# Nanobody substitutions against a ribonuclease P protein

This site on the ribonuclease P protein component of a Peptococcaceae bacterium posed a mixed chemical problem. A binder had to accommodate flexible, positively charged side chains alongside aromatic and small nonpolar ones, spread over helices, strands and loops. Every structure and binding outcome described here was computed, not measured.

Target sequence: MGCFNILKKRRDFRKTYAGGKVVADGHLVIYYKANNLGISRFGFSVSKKVGCAVKRNKVRRILKEICRKNQEKFLNGRDYVIVSRPGIVGKSYQKVSEILLSNLRRLG

Starting nanobody (VHH) sequence: QVQLVESGGRLVQTGGSLRLSCAASGDTDNILFIGWFRQAPGKEREFVAAINWLVDFTYYADSVAGRFTISRDNAKNTVALQMNSLKPEDTAIYYCAARLLTSRPGEYAYWGQGTQVTVSS

Backbone model:
């Protein structure tokens, strides 16, 4: 059983965006990059086009909780940054969960 | 398919400013990054600046940091490179390039034809 590890440093986001592999659809973009830590870390970014700070924070918390509950479905030893696109606006927790988890099947 | 067209290159004096533009068309929803690269006569092409299509992250070569600013106009599908405090060593053909969802990390698959920037003493 591992802790749920958050990617916190702007430098690590920057590296993941620049050098990471990507899976995406109209709702989410998932950047991921191997690390040498033996654990996976999760970062969350929400486009300002999603809405105001309250809406963006809600989306971020939903994505974080989905990832926390489904860690085993991710590749090990990766830094992930999950970016929400405007298409996520107005969707329920359940629908966002379906979208995110369907994208995980395309991780390589 | 993505098409990229650069514009704005011209002759300027040392210390001057210039704004380049890159217009993107085609499958622009699949763009992850737009970057600017440059190639001086007899030298290899080098990275100048890049912008992530979705988030507020920009990247600059050390040689241009603080002098150049890359920005995006989402309404026009254009990317601009504002170049200030120009030096003769900035003289080059400037290319716009796109990294797509299907590109490998660091790979820019689509390139414009280039626009010439000349900085005179």
């Amino acid at each position: 059983m591992g802790c749920f590890n958050i990617l916190k440093k702007r430098r690590d986001f920057r590296k993941t965006y620049a050098g990471g592999k990507v899976v995406a659809d109209g709702h989410l973009v998932i950047y991921y990059k191997a690390n040498n830590l033996g654990i996976s870390r999760f970062g969350f970014s929400v486009s300002k086009k999603v809405g105001c700070a309250v809406k963006r924070n809600k989306v971020r918390r939903i994505l974080k909780e989905i990832c926390r509950k489904n860690q085993e479905k991710f590749l090990n030893g990766r830094d992930y940054v999950i970016v929400s696109r405007p298409g996520i606006v107005g969707k329920s927790y359940q629908k966002v969960s379906e979208i995110l988890l369907s994208n995980l099947r395309r991780l390589g | 398919q993505v098409q990229l067209v650069e514009s704005g290159g011209r002759l300027v004096q040392t210390g001057g400013s210039l704004r380049l533009s890159c217009a993107a068309s085609g499958d622009t929803d699949n763009i992850l990054f737009i970057g600017w690269f440059r190639q001086a006569p007899g030298k290899e092409r080098e990275f100048v600046a890049a912008i992530n299509w979705l988030v507020d992250f920009t990247y600059y070569a050390d040689s241009v940091a603080g002098r150049f600013t890359i920005s995006r106009d989402n309404a026009k599908n254009t990317v601009a490179l504002q170049m200030n405090s120009l030096k003769p060593e900035d003289t080059a053909i400037y290319y716009c390039a796109a990294r797509l969802l299907t590109s490998r990390p660091g790979e820019y698959a689509y390139w414009g034809q280039g626009t010439q920037v000349t900085v005179s003493s």

Residues were numbered sequentially along each chain, not by an antibody scheme, and belong to the nanobody unless marked as the target's. Each design was built from and compared with the current lead, initially the starting nanobody.

## The surface around target Y17

The first design combined L32W and F33Y in CDR1, where L32 had rested on target V22 and F33 on target Y17. Predicted binding was greatly reduced, and no reliable complex emerged. Added bulk may have crowded the interface, but neither substitution was tested alone.

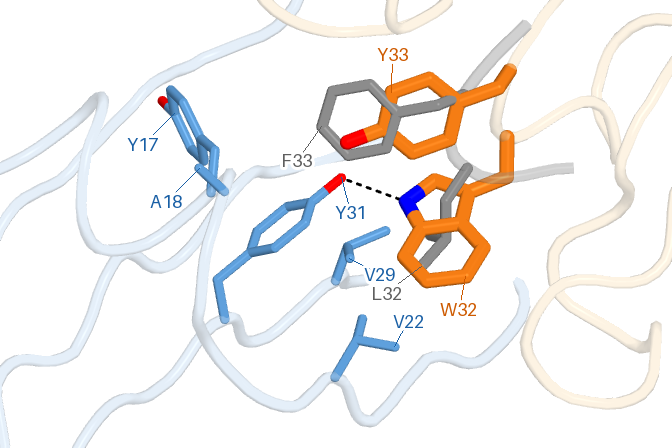
L32W and F33Y near target Y17, V22 and Y31, with old side chains gray, new ones orange and target residues blue. Dashes in these pictures mark polar contacts in a single prediction; the text follows the consensus of the predictions, so the two can differ.

R99V replaced a CDR3 arginine that had hydrogen-bonded to the backbone of target A18 and G20. It was predicted to be highly damaging, leaving the binding geometry uncertain. Valine's short hydrocarbon side chain could not donate such bonds, a likely cause.

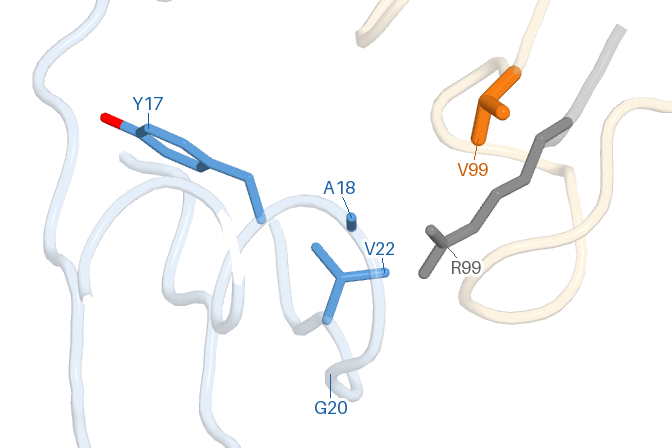
R99V beside target Y17, A18 and G20.

F57G removed a CDR2 ring that had lain against R10, F13, R14 and Y17 of a target helix. This design was predicted to bind far more weakly and had no dependable placement. Glycine presumably left that surface uncovered and may also have loosened the loop.

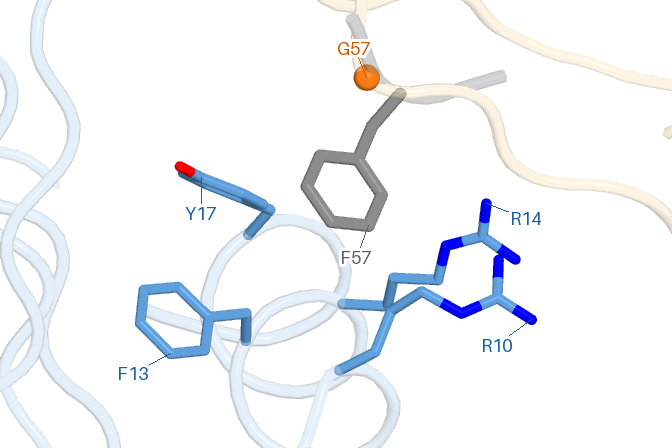
F57G with target R10, F13, R14 and Y17.

## The CDR1 edge and CDR3

T28I altered a CDR1 residue with no consistent target contact. Predicted binding was essentially unchanged. Isoleucine also stayed clear of the target, probably explaining the indifference, and was not retained.

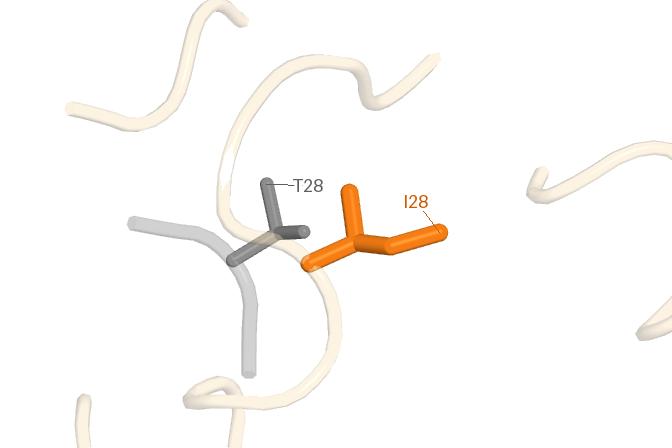
T28I, with no target residue near enough to draw.

P105G replaced a CDR3 proline lying against target G19, G20 and K21. The substitution was predicted to impair binding, and the complex could not be modelled with confidence. Glycine may have sacrificed both the ring's close fit and its restraint on the backbone.

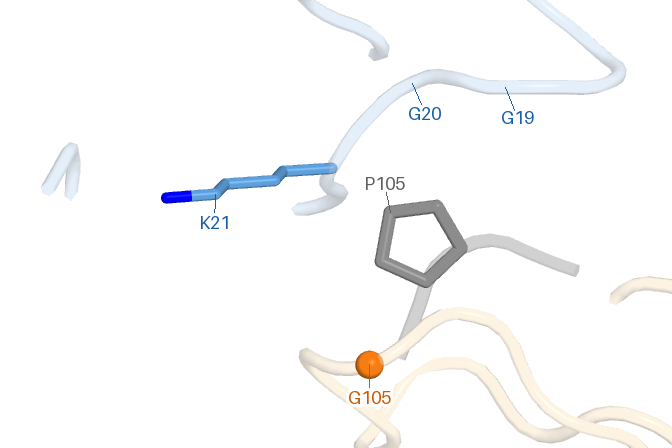
P105G near target G19, G20 and K21, with the variant overlaid on the earlier design's pose.

L101Y enlarged a CDR3 residue that had touched target A24. It was predicted to be tolerated, without clear benefit, and was not kept. Tyrosine contacted target A24, V29 and R85 and hydrogen-bonded to R85, so additional contacts did not ensure better predicted binding.

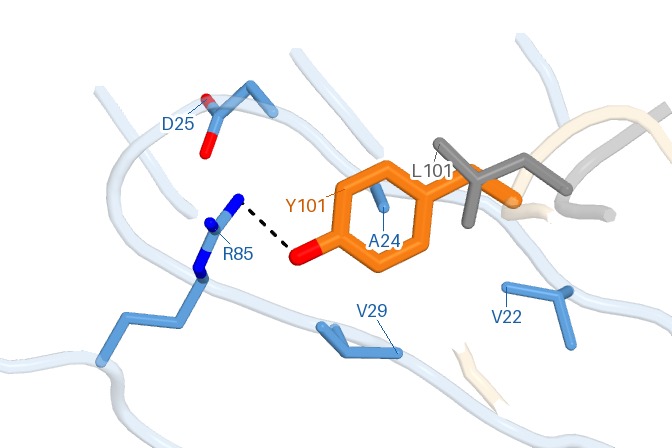
L101Y among target A24, V29 and R85.

R99I returned to the arginine that had bonded to the backbone of target A18 and G20. Predicted binding was sharply reduced, with no trustworthy arrangement of the two chains. Like valine, isoleucine lacked side-chain donors, suggesting that greasy bulk could not replace those bonds.

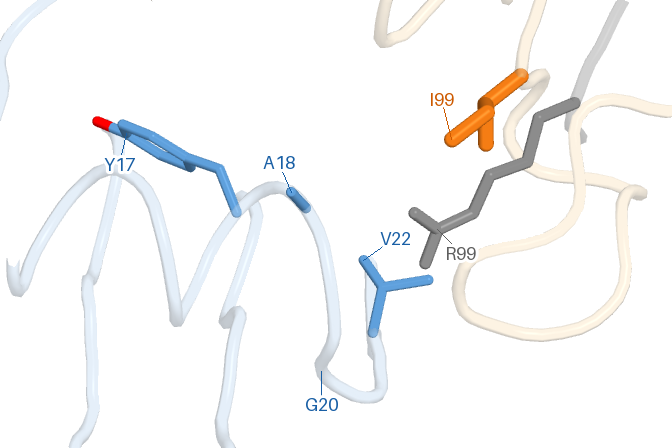
R99I beside target Y17, A18 and G20.

The next design paired T58H with P105L. T58 in CDR2 had only grazed target R14, whereas P105 had lain along target G19 to K21. The pair was predicted to impair binding, and the docking was uncertain. Loss of proline may have mattered, as with P105G, although histidine could have contributed.

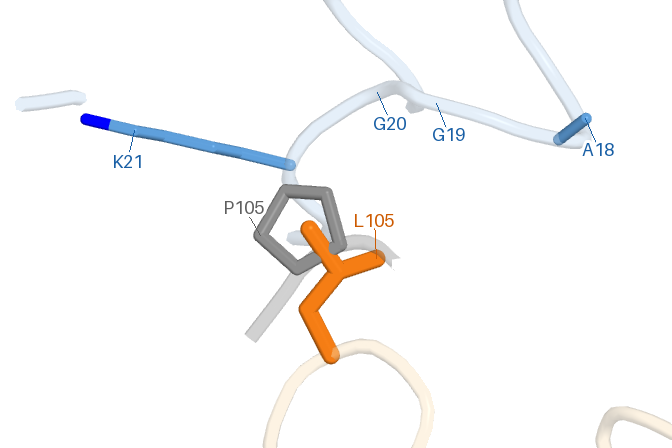
P105L near target G19, G20 and K21.

## CDR2 and neighbouring CDR1 positions

D29G was combined with V55R. The backbone of D29 had hydrogen-bonded to target R85, and V55 had nestled against target Y17 and V83. The design was predicted to bind much more weakly and yielded no convincing complex. A long cation plausibly suited this nonpolar patch on a basic protein poorly, but the effect of glycine was not separated.

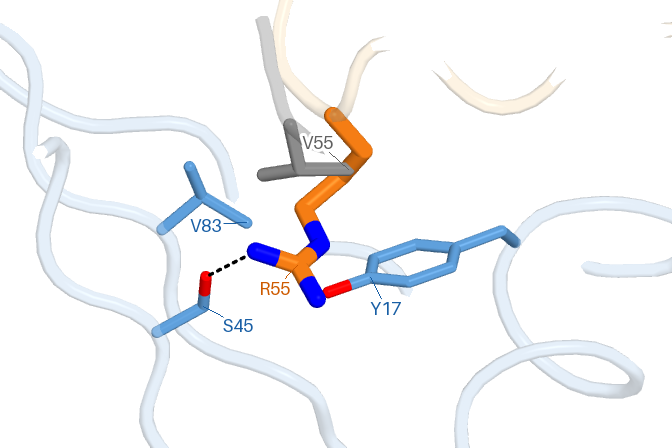
V55R with target Y17, S45 and V83.

F57G and Y59S together removed the ring covering target R10, F13, R14 and Y17 and a tyrosine that had touched target R14 and A18 while bonding to the R14 backbone. Predicted binding was severely reduced, and the orientation was unresolved. F57G alone had caused a large loss, so the cost of serine remained unknown.

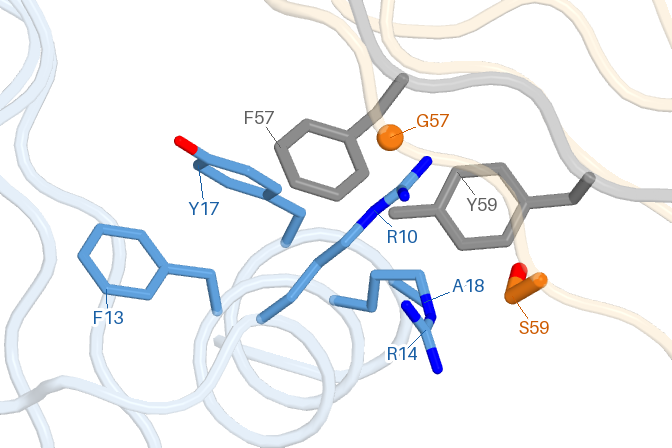
F57G and Y59S beside target R10, F13, R14, Y17 and A18.

D29I with Y59R changed the residue whose backbone had met target R85 and the tyrosine lying on target R14 and A18. The combination was predicted to be damaging, again without a reliable structure. Arginine near target R14, together with the loss of an acid, may have increased repulsion, though neither substitution was isolated.

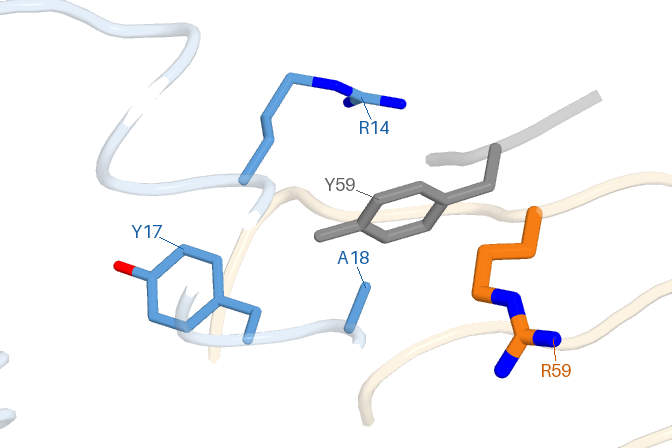
Y59R near target R14, Y17 and A18.

## The loops along the target's helix and strands

S103N altered a CDR3 serine that had made no lasting contact with the target. Predicted binding was improved, and this design became the current lead. Asparagine formed no stable contact either, while R99 lost its bond to target A18 and P105 its contact with target G20. The contacts did not explain the gain.

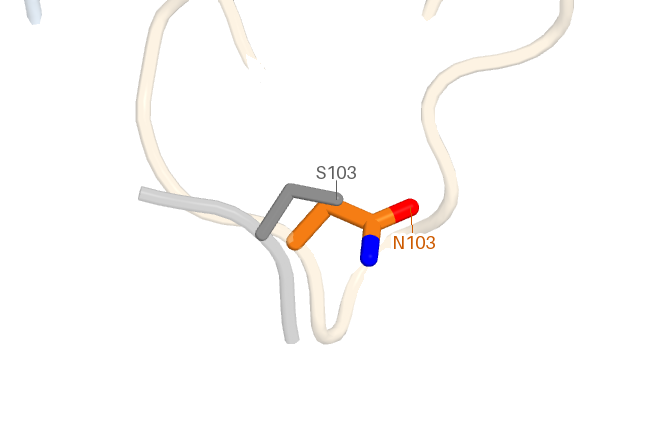
S103N, with no target residue within drawing range.

L32V and N52H were then introduced together. In the current lead, L32 had touched target V22 and Y31, and N52 in CDR2 had hydrogen-bonded to target Y31. The design was predicted to bind more tightly, and both substitutions were carried forward. V32 only brushed target Y31, while H52 kept the hydrogen bond and also lay against target Y17.

Nearby, L54 left target V29 and gained a backbone bond to target S47, V55 shifted from target Y17 to S45, and the T58 backbone bond moved from target R14 to R10. A polar ring may have seated CDR2 better, but the credit could not be divided between the substitutions.

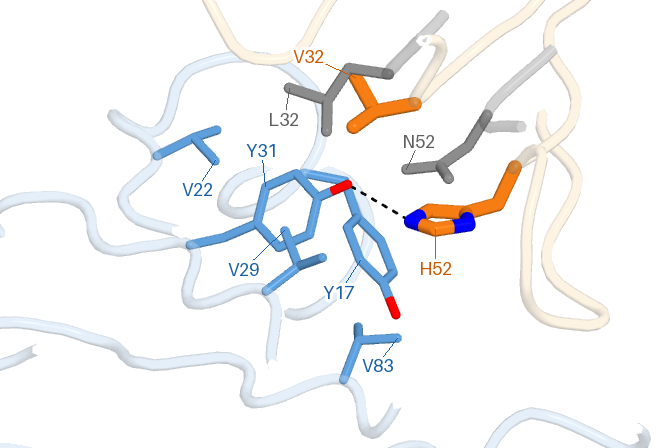
N52H and L32V with target Y17, V22, V29 and Y31.

F57A shortened the side chain still covering target R10, F13, R14 and Y17. It was predicted to impair binding severely. Alanine reached only target Y17, and although F33, H52 and V55 picked up contacts, the recently gained ones to target R10, S45 and S47 disappeared. Together with F57G, this suggested that the ring itself anchored CDR2.

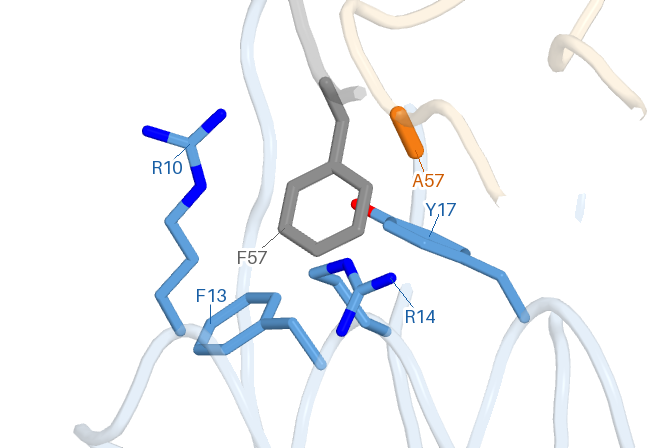
F57A with target R10, F13, R14 and Y17.

T28I was tested on the current lead, where the threonine still had no regular target partner. As before, predicted binding was about unchanged. Isoleucine remained outside the interface and was not adopted.

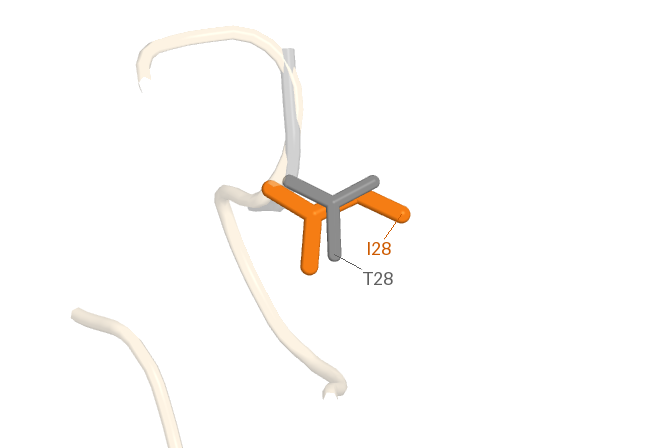
T28I, with no target residue close enough to appear.

L101P replaced the leucine that by then touched target A24 and V29. It was predicted to be strongly advantageous, and the design became the current lead. Proline sat on target V22 and A24, and T102 formed a backbone-to-backbone hydrogen bond with target V22. V32 gained contact with target V29 and H52 with target Y31, while P105 and G106 lost contacts around target A18 to G20. Unlike leucine or tyrosine, proline may have held CDR3 in a shape suited to pairing with the target strand.

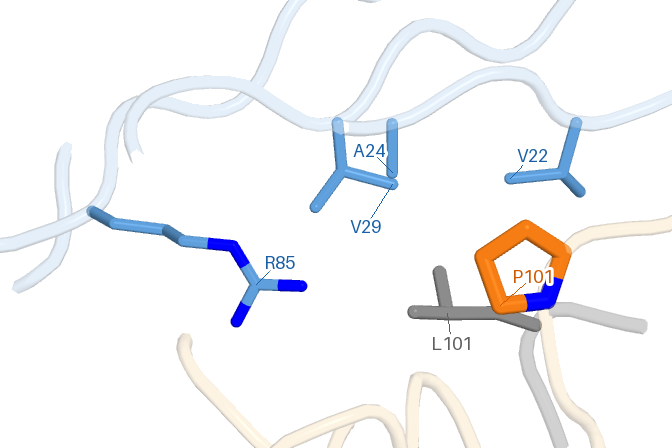
L101P near target V22, A24, V29 and R85.

F33N was paired with G106A. F33 had pressed against target Y17 and Y31, and G106 in CDR3 had shared a backbone hydrogen bond with target G20. Predicted binding was greatly reduced, so neither was retained. A106 preserved its bond, whereas N33 exchanged aromatic packing for a hydrogen bond to target Y31. V32 gained contact with target Y31 and Y59 with target Y17. Losing the ring was a plausible cause, but strain from alanine could not be excluded.

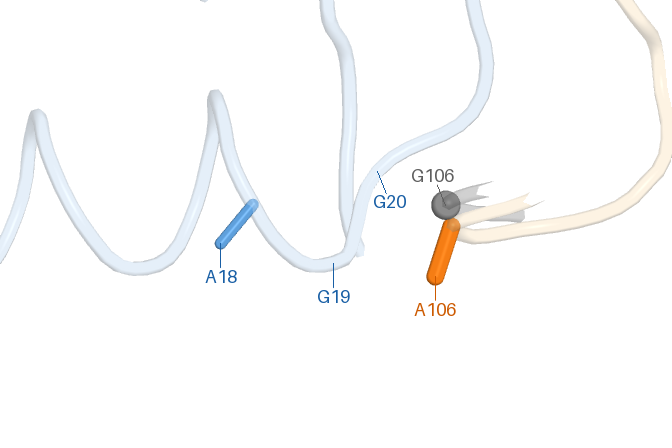
G106A beside target A18, G19 and G20.

## The interface as a whole

The best design carried L32V, N52H, L101P and S103N. Its complex was modelled with confidence, and its predicted binding was greatly improved over the start.

Final nanobody sequence: QVQLVESGGRLVQTGGSLRLSCAASGDTDNIVFIGWFRQAPGKEREFVAAIHWLVDFTYYADSVAGRFTISRDNAKNTVALQMNSLKPEDTAIYYCAARLPTNRPGEYAYWGQGTQVTVSS

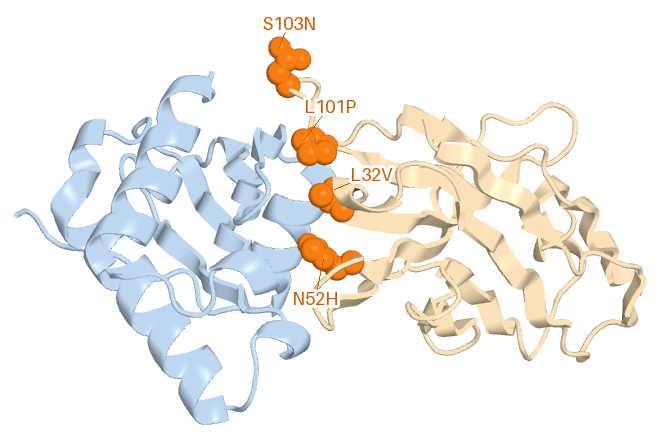
The final complex, with the target pale blue, the nanobody pale orange and side chains differing from the start as orange spheres.

The predictions favored an aromatic ring at position 57 against the target helix, and arginine at 99 to bond with the target backbone, finally at Y17 and G20. They favored proline at 101 over target V22 and A24, with T102 pairing backbone to backbone, and proline at 105 against target K21. Asparagine at 103 was favored for reasons that remained unclear, while position 28 appeared indifferent to threonine or isoleucine.

Evidence from paired substitutions was less specific. It supported a small nonpolar residue at 32 together with histidine at 52, and retention of F33 against target Y17 and Y31, V55, Y59 and G106. The predictions disfavored truncating F57, making position 99 aliphatic and replacing P105. More tentatively, they disfavored enlarging positions 32 and 33 together or adding arginine to CDR2 opposite this already basic surface.